Designing a small binder for a Ruegeria acyl-CoA thioesterase

The target is an acyl-CoA thioesterase from an unclassified Ruegeria, possibly one domain of the protein. The site spans a helix, several strands and neighbouring loops, mixing greasy side chains with positively charged ones. All structures and binding outcomes here come from computation, not experiment.

Target sequence: MNEQKFRISKHYEPIKATDLRGYGVPEPWNFGVGFRATFGDLDAQNHVSNVKCLRWIEAFRMAYLRAYGWPEYATPGANLMVIRRFQIDYLKPVHLDDDVIVTGRTVQVGRSSCTMEYAIWGNGQIATASAVLVFLDQHGTKSDLPGTLRPLMIEWDGAQPR

The starting binder, a 64-residue helical miniprotein: SFNFDDQDYFLDVLVKFAKSQKMSDEELSEFIRNFKEEYKDDDEEFSEEEFEELFEELYKLMKQ

Folding the sequences together gives this model.
Amino acid sequence: MNEQKFRISKHYEPIKATDLRGYGVPEPWNFGVGFRATFGDLDAQNHVSNVKCLRWIEAFRMAYLRAYGWPEYATPGANLMVIRRFQIDYLKPVHLDDDVIVTGRTVQVGRSSCTMEYAIWGNGQIATASAVLVFLDQHGTKSDLPGTLRPLMIEWDGAQPR
Amino acid sequence: SFNFDDQDYFLDVLVKFAKSQKMSDEELSEFIRNFKEEYKDDDEEFSEEEFEELFEELYKLMKQ
């Protein structure tokens, strides 16, 4: 009986910077969403599937985009966001009934695209990832970032304008 | 390492988007033309043949 298991008090909802610090998540990560690994997440080897990390990041991204000023994301009539490039490094395994936090921030923002970084936390970093997001209108043409995404990514995440 | 099927991803995203917009045939054709032109600037992901296969499947799924 050595270490207390990593646990969070709320799952599937936003976690603000002050609460992230309390979970041991350092700066510059200021926005997160917590998750719990369940039996349905196991692969054929009884480990939490690496694919599940991708699903957690996707769920995080929805919450992120909505909180950063695009509340209509993924609703009828909203412009399209696509992932142009995605990379992930798996650092530690995740086991049944583990709690994790996905954090993410925008590091670079252009007119119609942005680059995000992600980290997944448990007892330390479980994974790191990055993605390039591209924004399109209903006509398939590159568009400005919707809503207040651009100014808030700059203000809240310190994203570098391009 | 990461395995991602880019064609399946794009097909899923584009079908859901086109349906959510309730695109007419003309609107779908315009969208496909513009999307193809925008992605030619980043042609690292798909060859011309892969684009045409993707769009043939998209047209099939939208004609129901």
């Amino acid at each position: 009986m050595n270490e207390q298991k990593f646990r969070i008090s709320k799952h599937y909802e936003p976690i603000k910077a002050t609460d992230l610090r309390g979970y041991g998540v350092p700066e510059p990560w200021n926005f997160g969403v917590g998750f719990r690994a369940t039996f349905g997440d196991l692969d054929a080897q009884n480990h939490v599937s690496n694919v599940k990390c991708l699903r957690w990041i996707e769920a995080f991204r929805m919450a992120y985009l909505r909180a950063y000023g695009w509340p209509e994301y993924a609703t009828p009539g909203a412009n399209l966001m696509v992932i142009r490039r995605f990379q992930i490094d798996y650092l530690k395994p995740v086991h049944l009934d583990d709690d994790v936090i996905v954090t993410g921030r925008t590091v670079q923002v252009g007119r119609s695209s942005c680059t995000m970084e992600y980290a997944i936390w448990g007892n330390g970093q479980i994974a790191t990832a990055s993605a390039v997001l591209v924004f399109l209108d209903q006509h398939g043409t590159k568009s400005d970032l919707p809503g207040t995404l651009r100014p808030l990514m700059i203000e809240w995440d310190g994203a570098q304008p391009r | 390492s990461f395995n991602f099927d880019d064609q399946d991803y794009f097909l899923d995203v584009l079908v859901k988007f086109a349906k959510s917009q309730k695109m007419s045939d003309e609107e779908l054709s315009e969208f496909i033309r513009n999307f193809k032109e925008e992605y030619k600037d980043d042609d690292e992901e798909f060859s011309e043949e892969e684009f045409e296969e993707l769009f043939e499947e998209l047209y099939k799924l939208m004609k129901q």

The binder's first helix lies along target L80, V82 and I83, its second helix meets target L136 to K142, and the acidic loop that follows faces target R84 and R85. Every change is made in the binder, and each variant is compared with the current lead, initially this starting design.

What happens with F2->L in the first helix and D42->N in the loop? Result: the pair is predicted to be tolerated, with no gain, and the lead stays. F2 has no stable contact, while D42 forms a salt bridge with target R84 that neutral asparagine cannot make. The variant has no reliably modelled placement, so contacts cannot explain the tie.

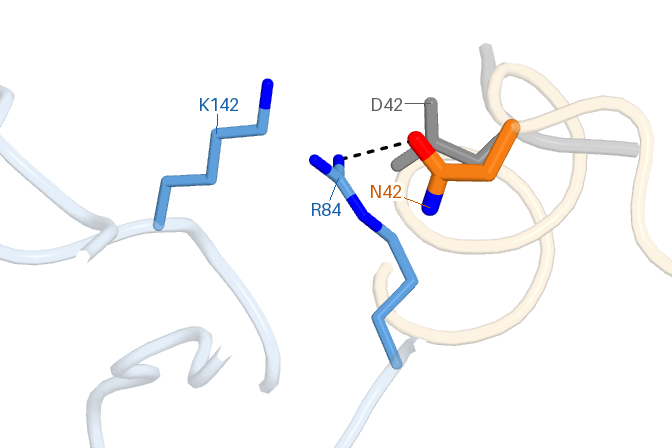
D42->N beside target R84 and K142, with the old side chain gray, the new one orange and target residues blue. Throughout, dashed lines are the polar contacts of just the one model drawn; the discussion ignores those that don't recur across predictions.

How do D6->L in the first helix and Y39->F in the second fare? Result: they are expected to help greatly, and this becomes the current lead. D6 has no stable contact, whereas leucine grazes target I83 to F86. Y39 only brushes target R84, but phenylalanine settles against it and target V134 and L136. Binder F31 also reaches target L80, and F35 gains a backbone hydrogen bond with target G140. Shedding a charge and a hydroxyl plausibly suits these greasy patches, though the credit cannot be divided.

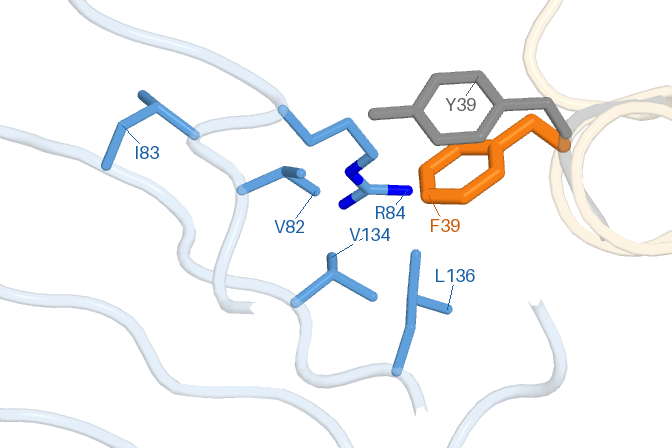
Y39->F with target V82, I83, R84, V134 and L136.

What about F17->L in the first helix with N34->R in the second? Result: this is predicted to be severely damaging. In the lead, F17 rests on target N79, L80 and Q138, and N34 hydrogen-bonds to the backbone of target H139. The variant cannot be placed with confidence. Losing the broad ring or the short polar side chain could each be responsible.

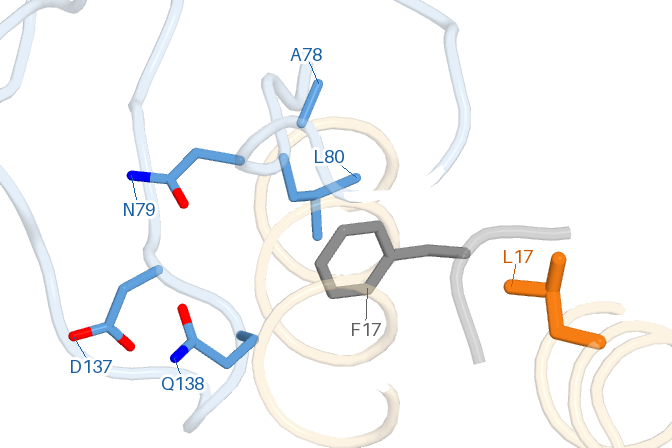
F17->L laid onto the earlier pose, with target N79, L80 and Q138.

What follows from Y9->F in the first helix and E45->I in the loop? Result: the pair is expected to hurt. Y9 touches target V82 and I83 and hydrogen-bonds to the latter's backbone. Without a hydroxyl, the ring lies against target L54 and R55 instead. Position 45 moves from target R85 to R84. The lost hydrogen bond is a plausible, unisolated cause.

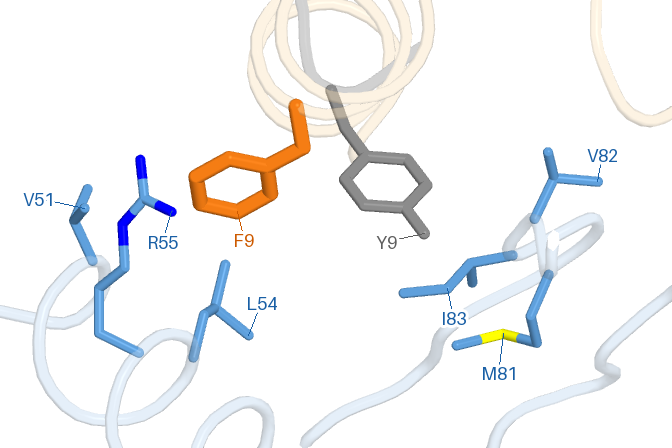
Y9->F with target L54, R55, V82 and I83.

How does the second helix take N34->V and E38->K? Result: the changes are expected to hurt badly, and no dependable pose emerges. N34 and E38 hydrogen-bond to the backbone of target H139 and K142, respectively. Valine has no polar side chain, and lysine brings positive charge toward target K142, so either may disturb the hold on this loop.

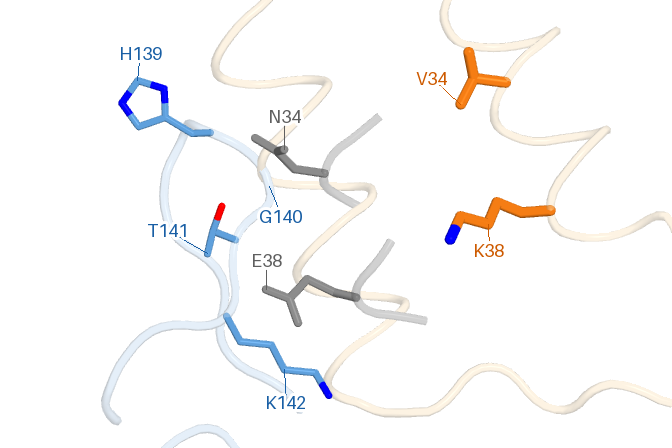
N34->V and E38->K laid onto the earlier pose, with target H139 to K142.

What does F39->S do alone? Result: it is predicted to be highly damaging. The ring covers target R84, V134 and L136, and with serine the binder's placement becomes uncertain. This single change suggests that position 39 needs nonpolar bulk.

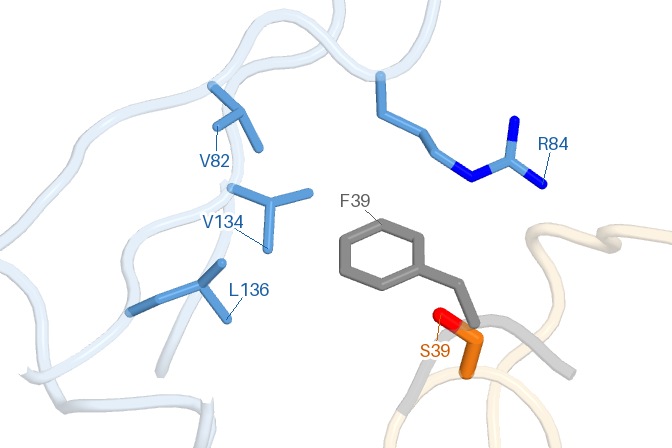
F39->S with target V82, R84, V134 and L136.

And L6->E in the first helix with F31->H in the second? Result: the combination is expected to hurt sharply, leaving no trustworthy pose. L6 skims target I83 to F86, while F31 sits between target L80 and the Q138 to G140 loop. Both replacements are more polar, which probably suits these partly greasy surfaces poorly.

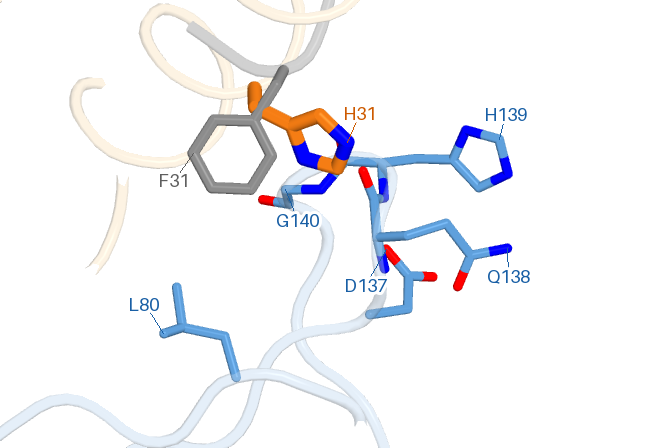
F31->H laid onto the earlier pose, with target L80, Q138, H139 and G140.

What comes of D8->E in the first helix and E45->F in the loop? Result: the pair is predicted to be advantageous and becomes the current lead. Neither acid at position 8 holds a target contact. Position 45 trades target R85 for R84, where a flat ring can lie along arginine. Binder E44 gains a salt bridge to target R84, F4 meets target L54, and F39 exchanges target R84 and L136 for K142. Isoleucine also reached target R84, in a poorer variant, so that contact alone is no guarantee.

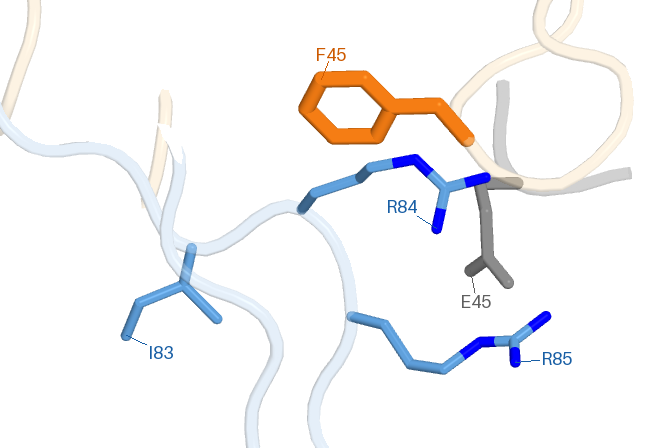
E45->F with target I83, R84 and R85.

What if the loop takes E44->R and F45->Y? Result: this is predicted to be very damaging. E44's salt bridges to target R84 and R85 disappear, as does the ring's contact with R84, and the binder sits differently. Repulsion between arginines is a likely contributor, though the added hydroxyl may matter too.

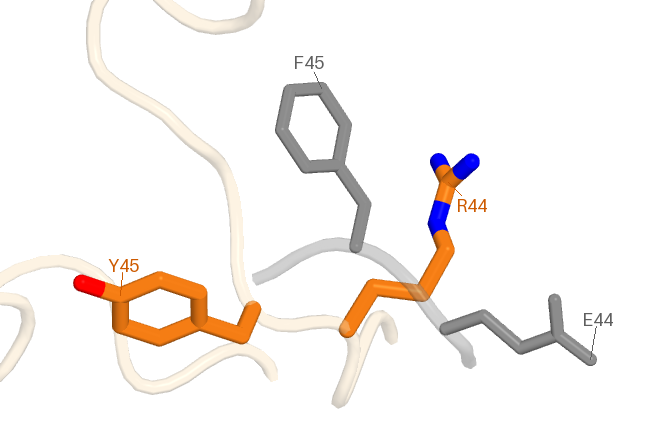
E44->R and F45->Y, with the old binder laid onto the new pose and no target residue near enough to draw.

How does Q21->N in the first helix fare? Result: it is expected to help, giving a new lead. The shorter amide hydrogen-bonds to the backbone of target G77 instead of A78, and binder F39 regains target L136. Asparagine's reach apparently fits this target loop better.

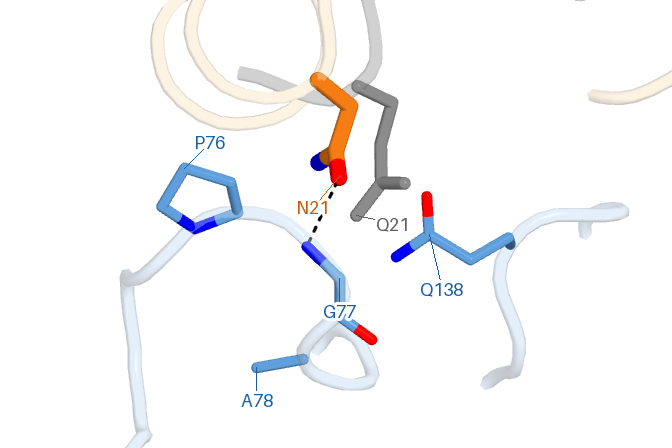
Q21->N with target P76, G77, A78 and Q138.

What about D42->A and E44->D in the loop? Result: they are predicted to be damaging. The salt bridges to target R84 and R85 give way to glancing contacts. Alanine has no charge and aspartate less reach, which suggests that both matter here.

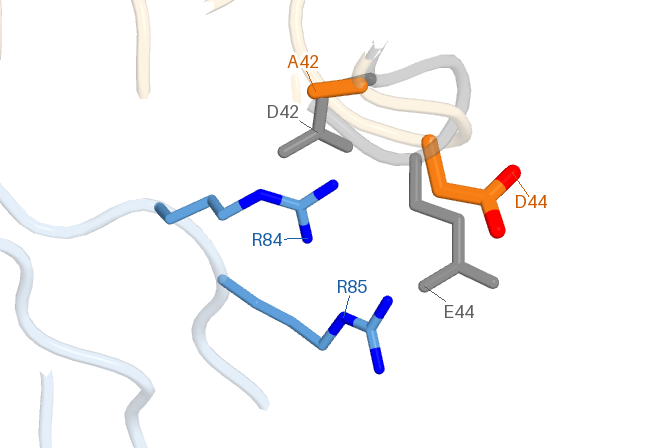
D42->A and E44->D with target R84 and R85.

What do E30->D and E38->W do in the second helix? Result: they are expected to hurt considerably. Shortening E30 loses its hydrogen bond to target H139. Tryptophan swaps E38's bond to the target K142 backbone for one to G140 and covers target V134, L136 and K142, all of which binder F39 loses. The new ring seems to displace a useful neighbour.

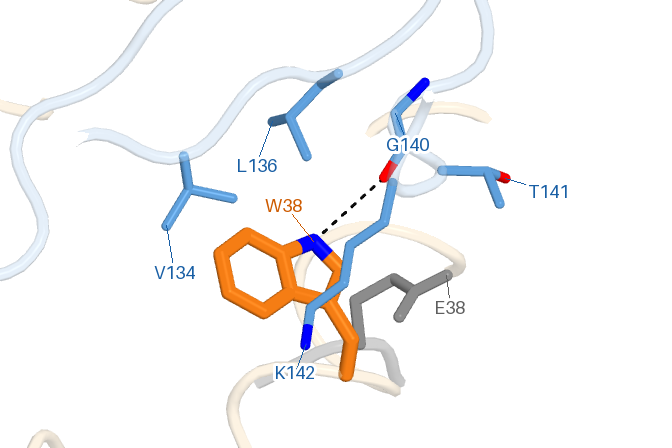
E38->W with target V134, L136, G140, T141 and K142.

Does K63->N in the third helix matter? Result: it is predicted to be tolerated, without benefit, so the lead stays. Neither side chain engages the target.

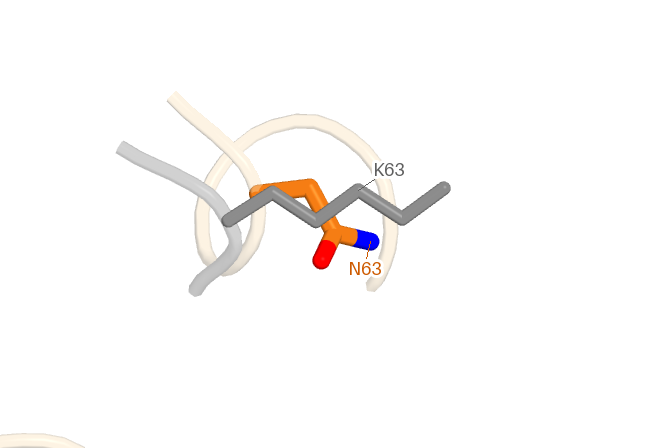
K63->N, with no target residue near enough to draw.

How about E38->Q in the second helix with D42->R in the loop? Result: the pair is predicted to be strongly damaging. E38's contacts with target T141 and K142 and D42's salt bridge to target R84 vanish as the binder shifts position. Removing acids and adding arginine probably clashes with this positive surface.

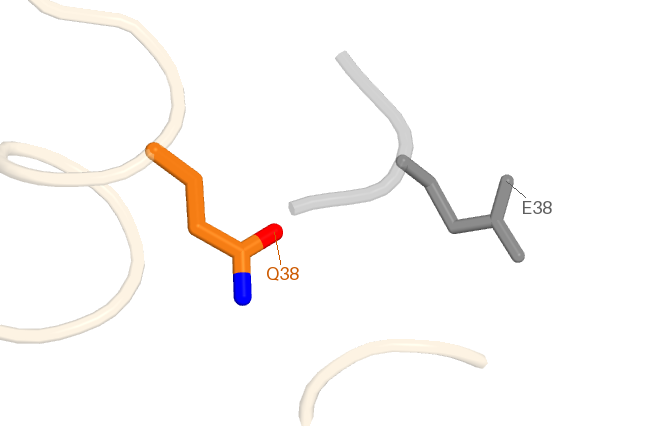
E38->Q, with the old binder laid onto the new pose and no target residue near enough to draw.

What happens when F2->L is paired with F45->P? Result: this is expected to hurt. Position 2 trades a faint contact with target F86 for one with Y90, and proline still touches target R84. The contacts explain little, although proline offers less surface and constrains the loop.

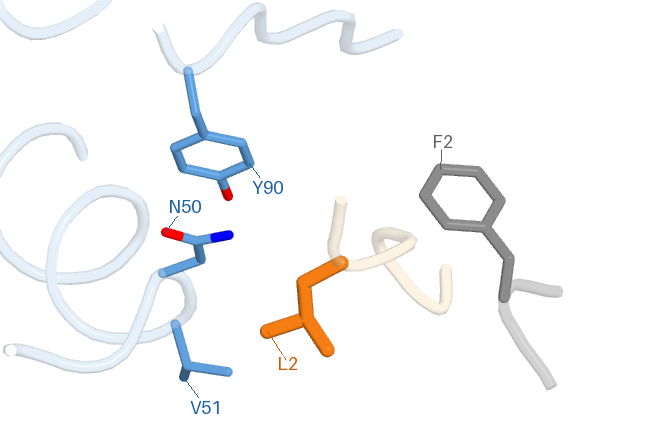
F2->L, with the old binder laid onto the new pose, near target N50, V51 and Y90.

And F17->Y with E38->L? Result: together they are predicted to be damaging. Tyrosine keeps target L80 and Q138 and adds a hydrogen bond to the target A78 backbone. Leucine touches target K142 but loses E38's bond to its backbone, while binder F35 loses its bond to target G140 and F39 leaves target L136 and K142. These losses may outweigh the first helix's gains.

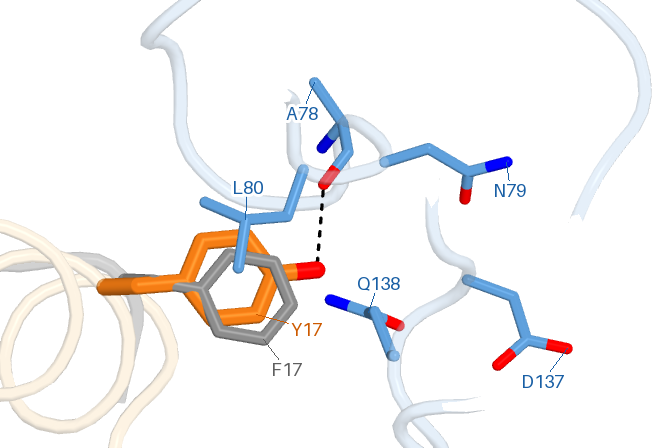
F17->Y with target A78, N79, L80 and Q138.

What do F4->E in the first helix and Y59->R in the third bring? Result: they are predicted to be advantageous and are carried forward. Neither position has a stable target contact before or after, so any effect seems indirect. Binder F2, D5 and L6 now meet target F86, V51 and L54, respectively, while F31 loses target Q138 and F39 loses L136.

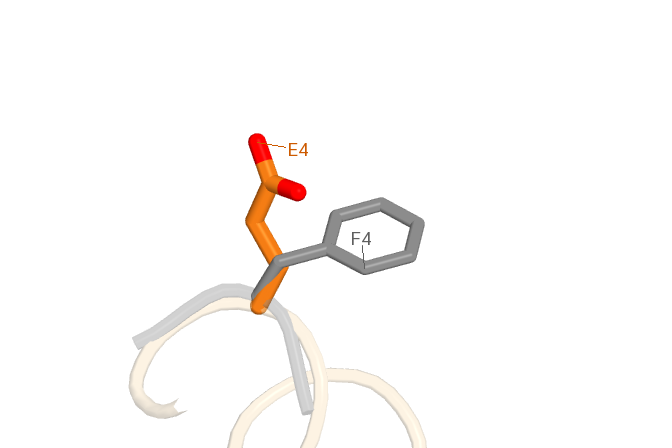
F4->E, with no target residue near enough to draw.

This variant is the best overall, with a confidently modelled interface and far better predicted binding than the start. It carries F4->E, D6->L, D8->E, Q21->N, Y39->F, E45->F and Y59->R.

Final sequence: SFNEDLQEYFLDVLVKFAKSNKMSDEELSEFIRNFKEEFKDDDEFFSEEEFEELFEELRKLMKQ

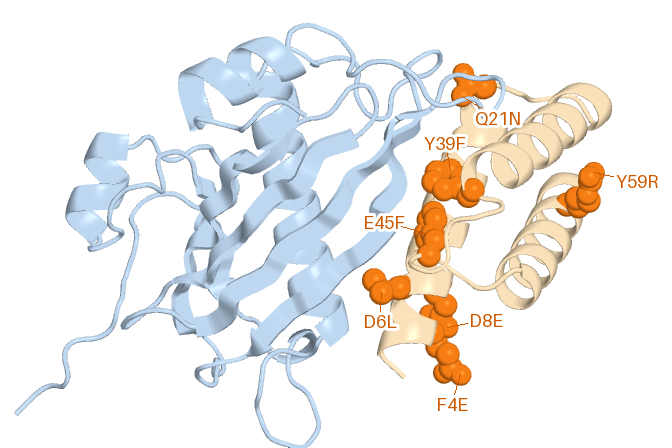
The final complex, with the target pale blue, the binder pale orange and changed side chains as orange spheres.

The predictions favor nonpolar binder side chains over the target's greasy patches: F2 and L6 at L54 and F86, F17 and F31 at L80, F39 at V134, and F45 at V82 to R84. Around these they favor polar groups of suitable reach. Binder Y9 ends up hydrogen-bonded to target E58 and R61, N21 to the target G77 backbone, and E30, N34 and E38 to target H139 and K142. Acidic D42 and E44 complement target R84 and R85.

The predictions argue against positive charge at binder positions 38, 42 and 44, crowding or shrinking F39, and polar replacements at 6 and 31. Only the preferences for F39 over serine and N21 over glutamine come from single changes, and the rest are inferred from paired changes and modelled contacts.